# Mutating a nanobody against an anti-sigma factor antagonist

Our target is an anti-sigma factor antagonist: MTGEEAVVTTTAEGNVTVVGLHGEMDEDSAPLLARALAQAVEGGPRTVVDLSGADFVDSSVLHALLRAQRAHAAAGRTLVLAGPFHTGVRRLFEVTGAGTVFRMADSLATAMTC

We start from this nanobody: QLQLQESGPGLVKPSETLSLTCTVSGGSISEGISLWGWIRQPPGKGLEWIGHILQFWITKYNPSLENRVTISVDTSKNQFSLKLSSVTAADTAVYYCARMRVSGSYRLYIDVRGQGTLVTVSS

Predicted structure:
Amino acid sequence: MTGEEAVVTTTAEGNVTVVGLHGEMDEDSAPLLARALAQAVEGGPRTVVDLSGADFVDSSVLHALLRAQRAHAAAGRTLVLAGPFHTGVRRLFEVTGAGTVFRMADSLATAMTC
Amino acid sequence: QLQLQESGPGLVKPSETLSLTCTVSGGSISEGISLWGWIRQPPGKGLEWIGHILQFWITKYNPSLENRVTISVDTSKNQFSLKLSSVTAADTAVYYCARMRVSGSYRLYIDVRGQGTLVTVSS
């Protein structure tokens, strides 16, 4: 590993797909997230995106999340964003207005069932 | 080079609806993840953010105006618009359309702005 990189992980916990984000997520890492979420929408009725490890999220990552929300809704499936959310991530959702379209939970545990 | 141009009536009667269109040229309103918005400057005052639209449907409005504001996009005409209902003299201002971005410090800023159009609310 030649430096700190954004990491997207995918795990199955029962019928829930958990997509975890870690590090500074930006336009270089947004395709990783987009691919994981495209797979997750086909993997079961609920996808949880765990943002608790995301130190930084920019507009391109936000775009990937918005597209995933639309895809899940179209498939009749649930997407939940799990915190706790870093202050910067909260501000991005607030200033853009994007937070109004996501189901959000303050913890992964809550996101699994809410 | 991206350019924005406001158009619409310069005079609006009280209680009517102010309606403006912003025409985008030199680029596509459908391209990227930009926020498209409206700001205004009343005479002798600072700039006031009215609202913006993200992804053509996600809107956020200034709370002081939100009950009277609608922002919408027409991608086929490469335009977005502002409607402000029930206007009073307090709505007299220079109105600007803008492409907005979010900075690395998560602040909204104006990336590109139109030249502005004066709208006077008067009997």

Every structure and binding change here comes from a computational prediction, not a measurement.

## Step 1: W57G and Y106I

We begin with two aromatic residues. Binder W57, in CDR2, touches target R70 and V101. Binder Y106, in CDR3, touches target F56, G88, R91 and L92 and hydrogen-bonds to the V57 backbone.

With W57G and Y106I, the modelled complex seems more loosely bound, so the starting design remains our reference. Glycine makes no steady contact and isoleucine keeps only R91; either loss could be responsible.

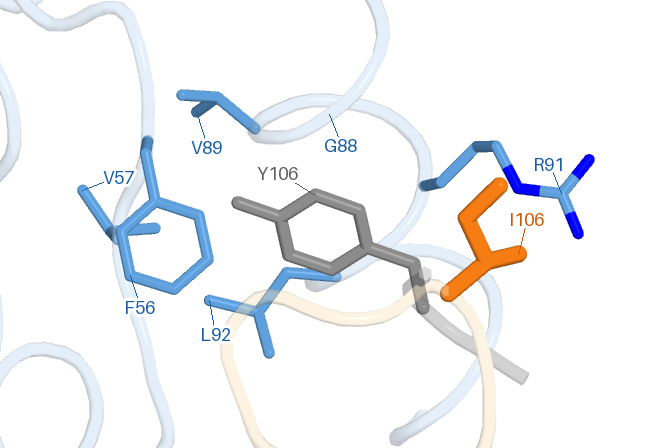
Y106I, with the old side chain gray and the new one orange, beside target F56, R91 and L92 in blue. Dashes in these pictures mark polar contacts in a single prediction; a bond that most other predictions lack is treated as absent in the text.

## Step 2: I58W, V102N and G104Q

Binder I58 rests against target L66, G97 and V101, while binder V102 meets target L92 and G104 grazes target F56.

This variant is predicted to reduce binding sharply. It cannot be placed reliably, so crowding by tryptophan, or a polar asparagine against leucine, is only a guess.

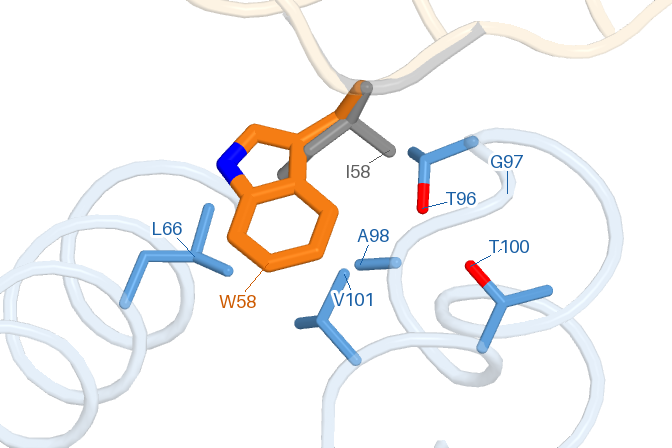
I58W, overlaid on the reference pose, near target L66, G97 and V101.

## Step 3: I58D, S105I and R107T

Now I58 changes alongside binder S105, which brushes target R91, and R107, which has no steady partner.

Following these mutations, predicted binding is greatly reduced. No dependable structure emerges, though aspartate plausibly suits the hydrophobic patch at target L66 and V101 poorly.

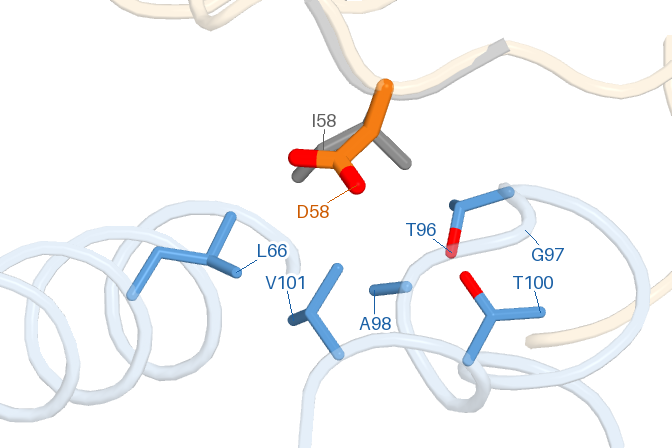
I58D, overlaid on the reference pose, near target L66 and V101.

## Step 4: H52V

Binder H52, in CDR2, leans on target T96 and hydrogen-bonds to the backbone of V95 and T96.

With valine there, the nanobody ends up binding worse in the prediction. Its placement is uncertain, but a valine side chain cannot form those hydrogen bonds, which may explain the loss.

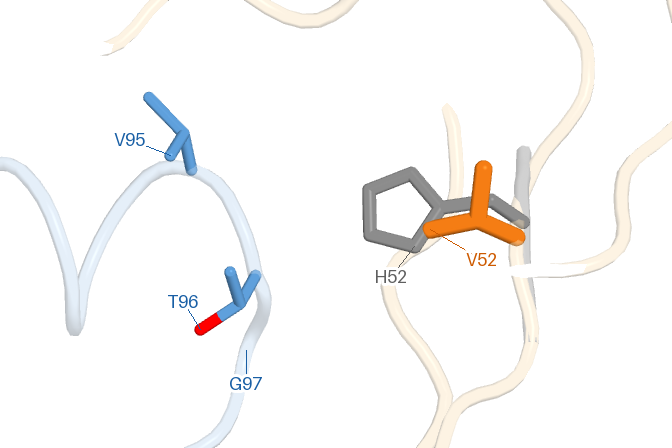
H52V beside target V95, T96 and G97.

## Step 5: G104R

Binder G104 has no side chain and only skims target F56.

The G104R variant's predicted affinity probably rises, and it becomes our reference. Arginine lies against F56, suggesting that its long side chain covers aromatic surface that glycine leaves exposed.

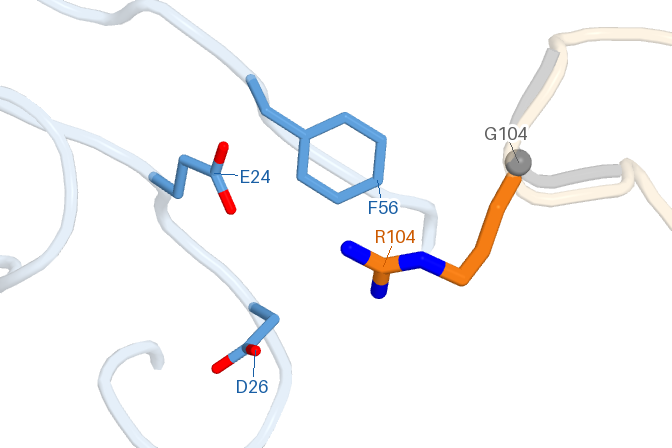
G104R beside target E24, D26 and F56.

## Step 6: H52V, I58S, R104Y and L108I

Binder H52 holds the target backbone, I58 covers the hydrophobic patch, and R104 and L108 touch target F56 and V95, respectively.

Together, these mutations are predicted to strongly disfavor complex formation. Without a trustworthy pose we cannot divide the blame, although H52V is already unfavorable alone.

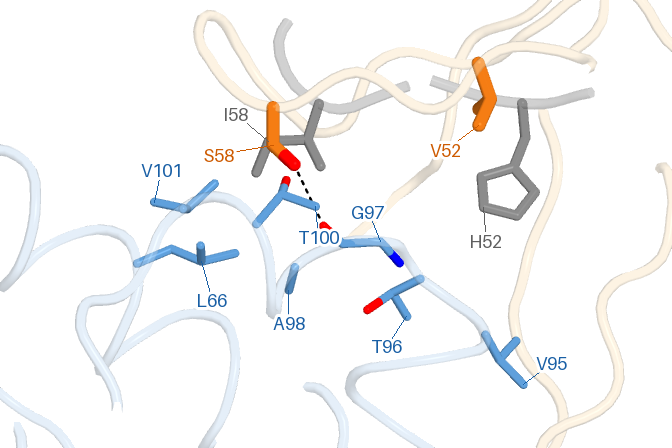
I58S and H52V near target L66, V95, T96 and V101.

## Step 7: I58V and Y106I

We trim binder I58, on target L66, G97 and V101, and replace Y106, which bonds to the target's V57 backbone.

With both mutations, the modelled complex seems more tightly bound, and we carry them forward. Valine touches target L66, A98 and V101. Isoleucine meets target F56, R91 and L92, and its backbone hydrogen-bonds to R91. It sits more snugly than in step 1, so its fit apparently depends on the surrounding sequence.

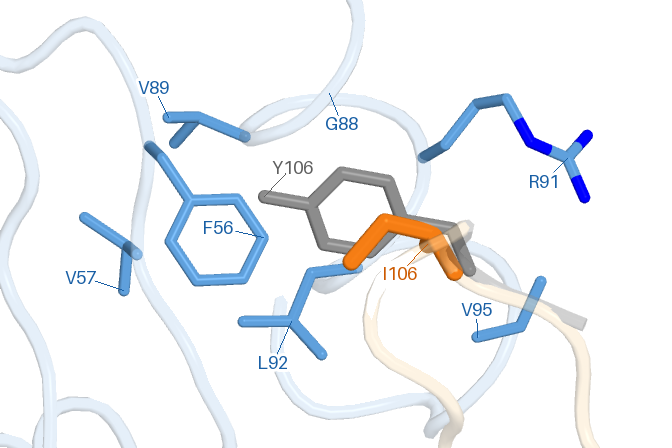
Y106I among target F56, R91 and L92.

## Step 8: Q55G and I106Y

Binder Q55 hydrogen-bonds to target H63 and touches L66; binder I106 has that backbone bond to R91.

The predicted effect is to reduce binding relative to the reference. Glycine merely grazes target R70, and tyrosine packs without the R91 bond. Lost hydrogen bonds at either site may matter.

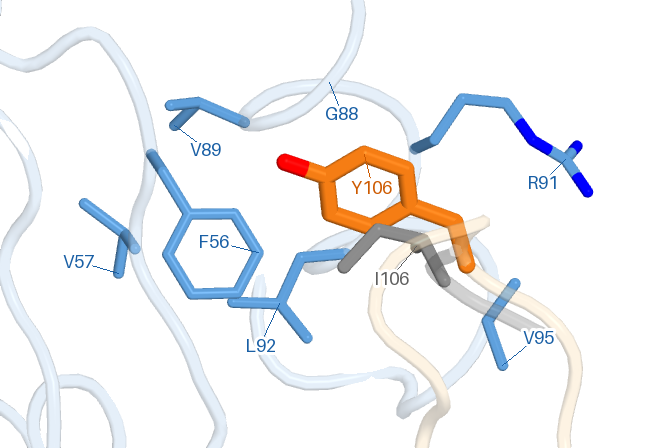
I106Y among target F56, G88, R91 and L92.

## Step 9: H52N, W57Q and R104V

Binder H52 bonds to target T96, and W57 spans target L66, R70 and V101. Binder R104 now forms a salt bridge with target E24.

Following these mutations, predicted binding falls steeply. The new contacts are unresolved, but valine cannot keep a salt bridge, and glutamine offers less packing surface than tryptophan.

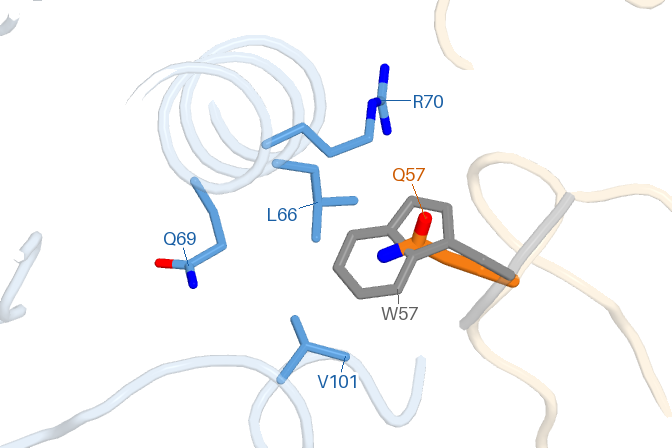
W57Q near target L66, R70 and V101.

## Step 10: L54F, Q55D and F56T

In CDR2, L54 touches target L66, Q55 bonds to target H63, and the binder's own F56 has no steady partner.

The nanobody ends up binding better in the model, so all three mutations join the reference. Phenylalanine reaches target S59, L62 and L66, aspartate keeps an H63 bond, and threonine stays unengaged. The larger ring may cover the helix better, though nothing isolates its contribution.

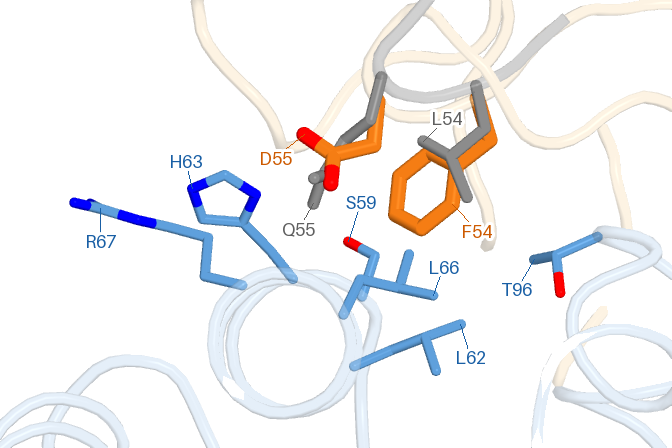
L54F and Q55D beside target S59, L62, H63 and L66.

## Step 11: W57G

Binder W57 still lies across target L66, R70 and V101.

The W57G variant's computed affinity probably sinks far below the reference. Glycine holds none of these contacts, and binder D55 loses its H63 bond. New contacts appear elsewhere, but in this sequence they apparently cannot compensate.

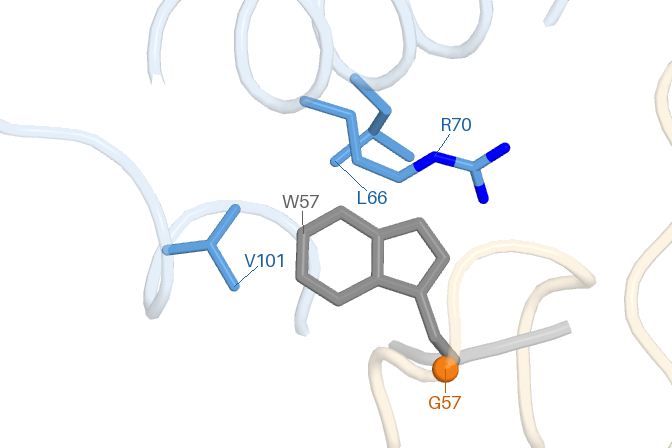
W57G beside target L66, R70 and V101.

## Step 12: D55L, T56G, V58I and I106Y

Binder D55 bonds to target H63, T56 is unengaged, V58 covers the hydrophobic patch, and I106 touches target R91 and L92.

These mutations are expected to disfavor complex formation considerably. Leucine loses the H63 bond and isoleucine misses target L66 and V101. Tyrosine regains its bond to the target's V57 backbone, seemingly too little to offset the losses.

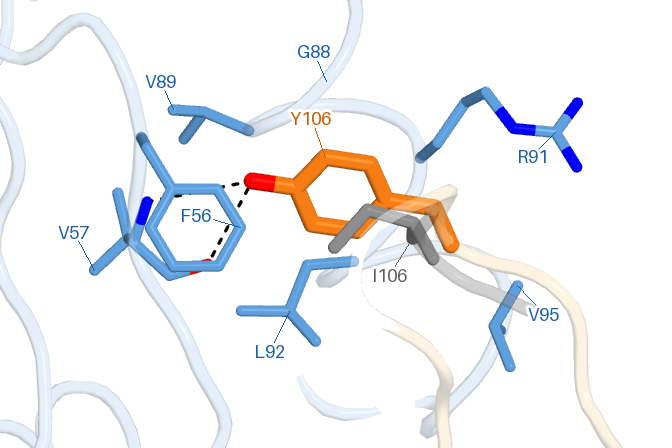
I106Y near target F56, V57, R91 and L92.

## Step 13: I29V, E31D, W57G and M100E

Binder W57 touches target L66, R70 and V101. Binder I29 and E31, in CDR1, and M100, in CDR3, make no steady contact.

With all four mutations, the modelled complex seems more tightly bound, and this becomes the reference. None of the new residues steadily touches the target, so direct contacts don't explain it. The backbones of binder S30 and S34 gain bonds to target R67 and H63, the latter also seen in step 11. Since W57G alone is unfavorable, one or more of its companions may reshape the loops.

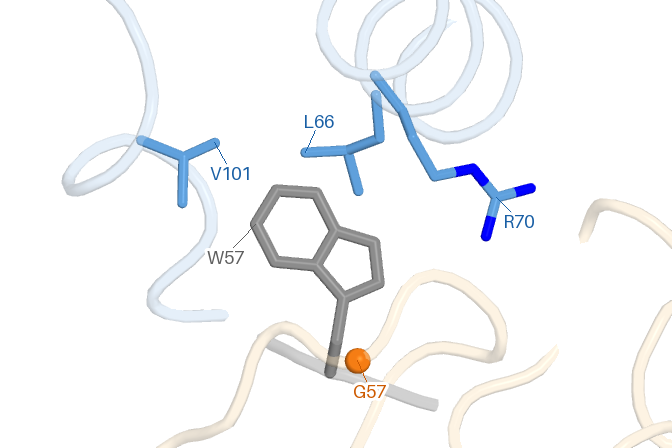
W57G near target L66, R70 and V101.

## Step 14: G32S, D55E and V58K

The backbone of binder G32 bonds to target H63, D55 now pairs with target R67, and V58 touches target V101.

This variant is predicted to reduce binding severely, and its pose is unreliable. As in step 3, a charge at position 58 may suit the hydrophobic surface poorly.

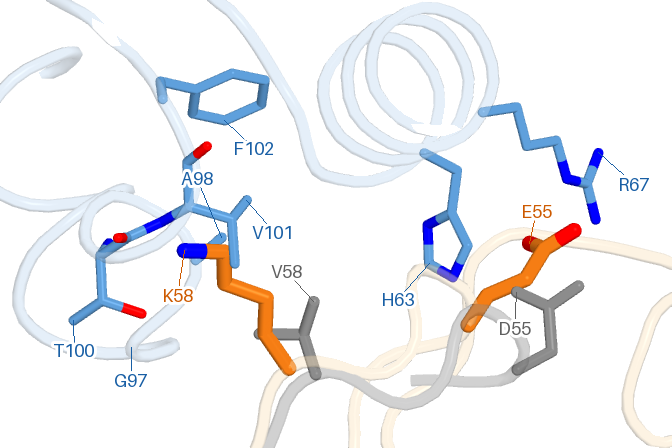
V58K and D55E, overlaid on the reference pose, near target H63, R67 and V101.

## Step 15: S34G, T59V, S105I and L108I

Binder S34 bonds through its backbone to target H63. Binder T59 and S105 skim target G97 and R91, and L108 touches target V95.

Following these mutations, predicted binding is much weaker. The mutated sites largely keep their contacts, yet binder G32 and K60 lose bonds to target H63 and V95, and I106 leaves target F56. The damage may come through loop shape.

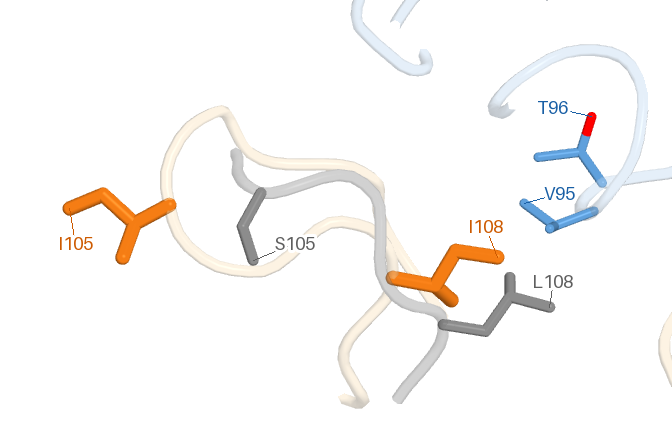
L108I and S105I, shown with target V95 and T96.

## Step 16: G32Q, I33Q and S34L

This CDR1 stretch hydrogen-bonds through its backbone to target S59 and H63, with I33 resting on target S60.

The nanobody ends up binding worse in the prediction. Q33 and L34 preserve their contacts, but Q32 loses the H63 bond, perhaps because that bond needs a conformation glycine adopts more easily.

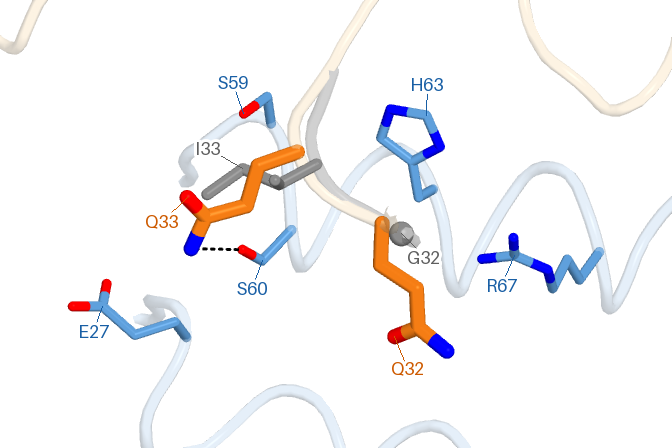
I33Q and G32Q beside target S59, S60, H63 and R67.

## Step 17: T56Q

Binder T56, once unengaged, now nestles against target L66, R67 and R70.

The T56Q variant's predicted affinity probably sinks below the reference. Glutamine finds no steady partner, and CDR1 loses its backbone bonds to target H63 and R67. Compact threonine may help seat both loops against the helix.

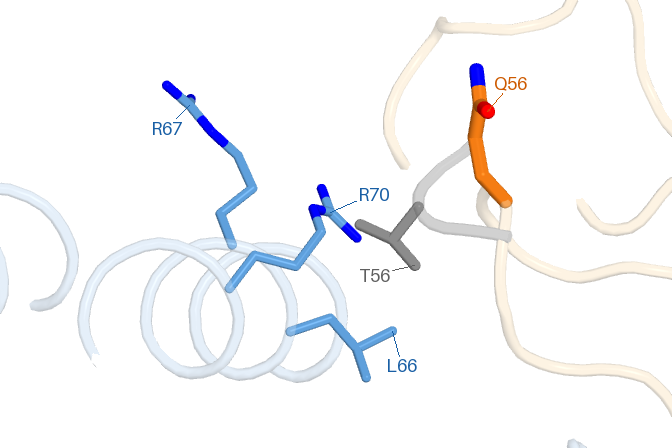
T56Q beside target L66, R67 and R70.

## What this target wants

Our best design comes from step 13 and carries I29V, E31D, L54F, Q55D, F56T, W57G, I58V, M100E, G104R and Y106I. It has a confidently modelled interface and is predicted to bind far better than the start.

Here is its sequence: QLQLQESGPGLVKPSETLSLTCTVSGGSVSDGISLWGWIRQPPGKGLEWIGHIFDTGVTKYNPSLENRVTISVDTSKNQFSLKLSSVTAADTAVYYCARERVSRSIRLYIDVRGQGTLVTVSS

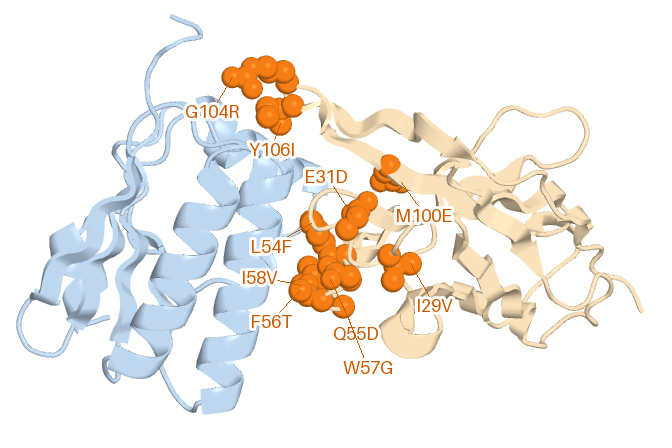
The final complex, with the target pale blue, the binder pale orange and the mutated side chains as orange spheres.

Along the target helix bearing H63, L66 and R67, the predictions favor a binder with aromatic F54, acidic D55 and compact T56, supported by CDR1 backbone bonds around G32. They favor hydrogen-bonding H52 and K60 against the target backbone from E94 to T96, and small, hydrophobic V58 against target V101. In CDR3, they favor long, positive R104 by target E24 and F56, with hydrophobic V102, I106 and L108 around target L92 and V95.

They argue against valine at binder position 52, glutamine at 56, and removing W57 on its own. More tentatively, since these mutations come in groups, they discourage replacing G32 or putting bulky, polar or charged residues at position 58.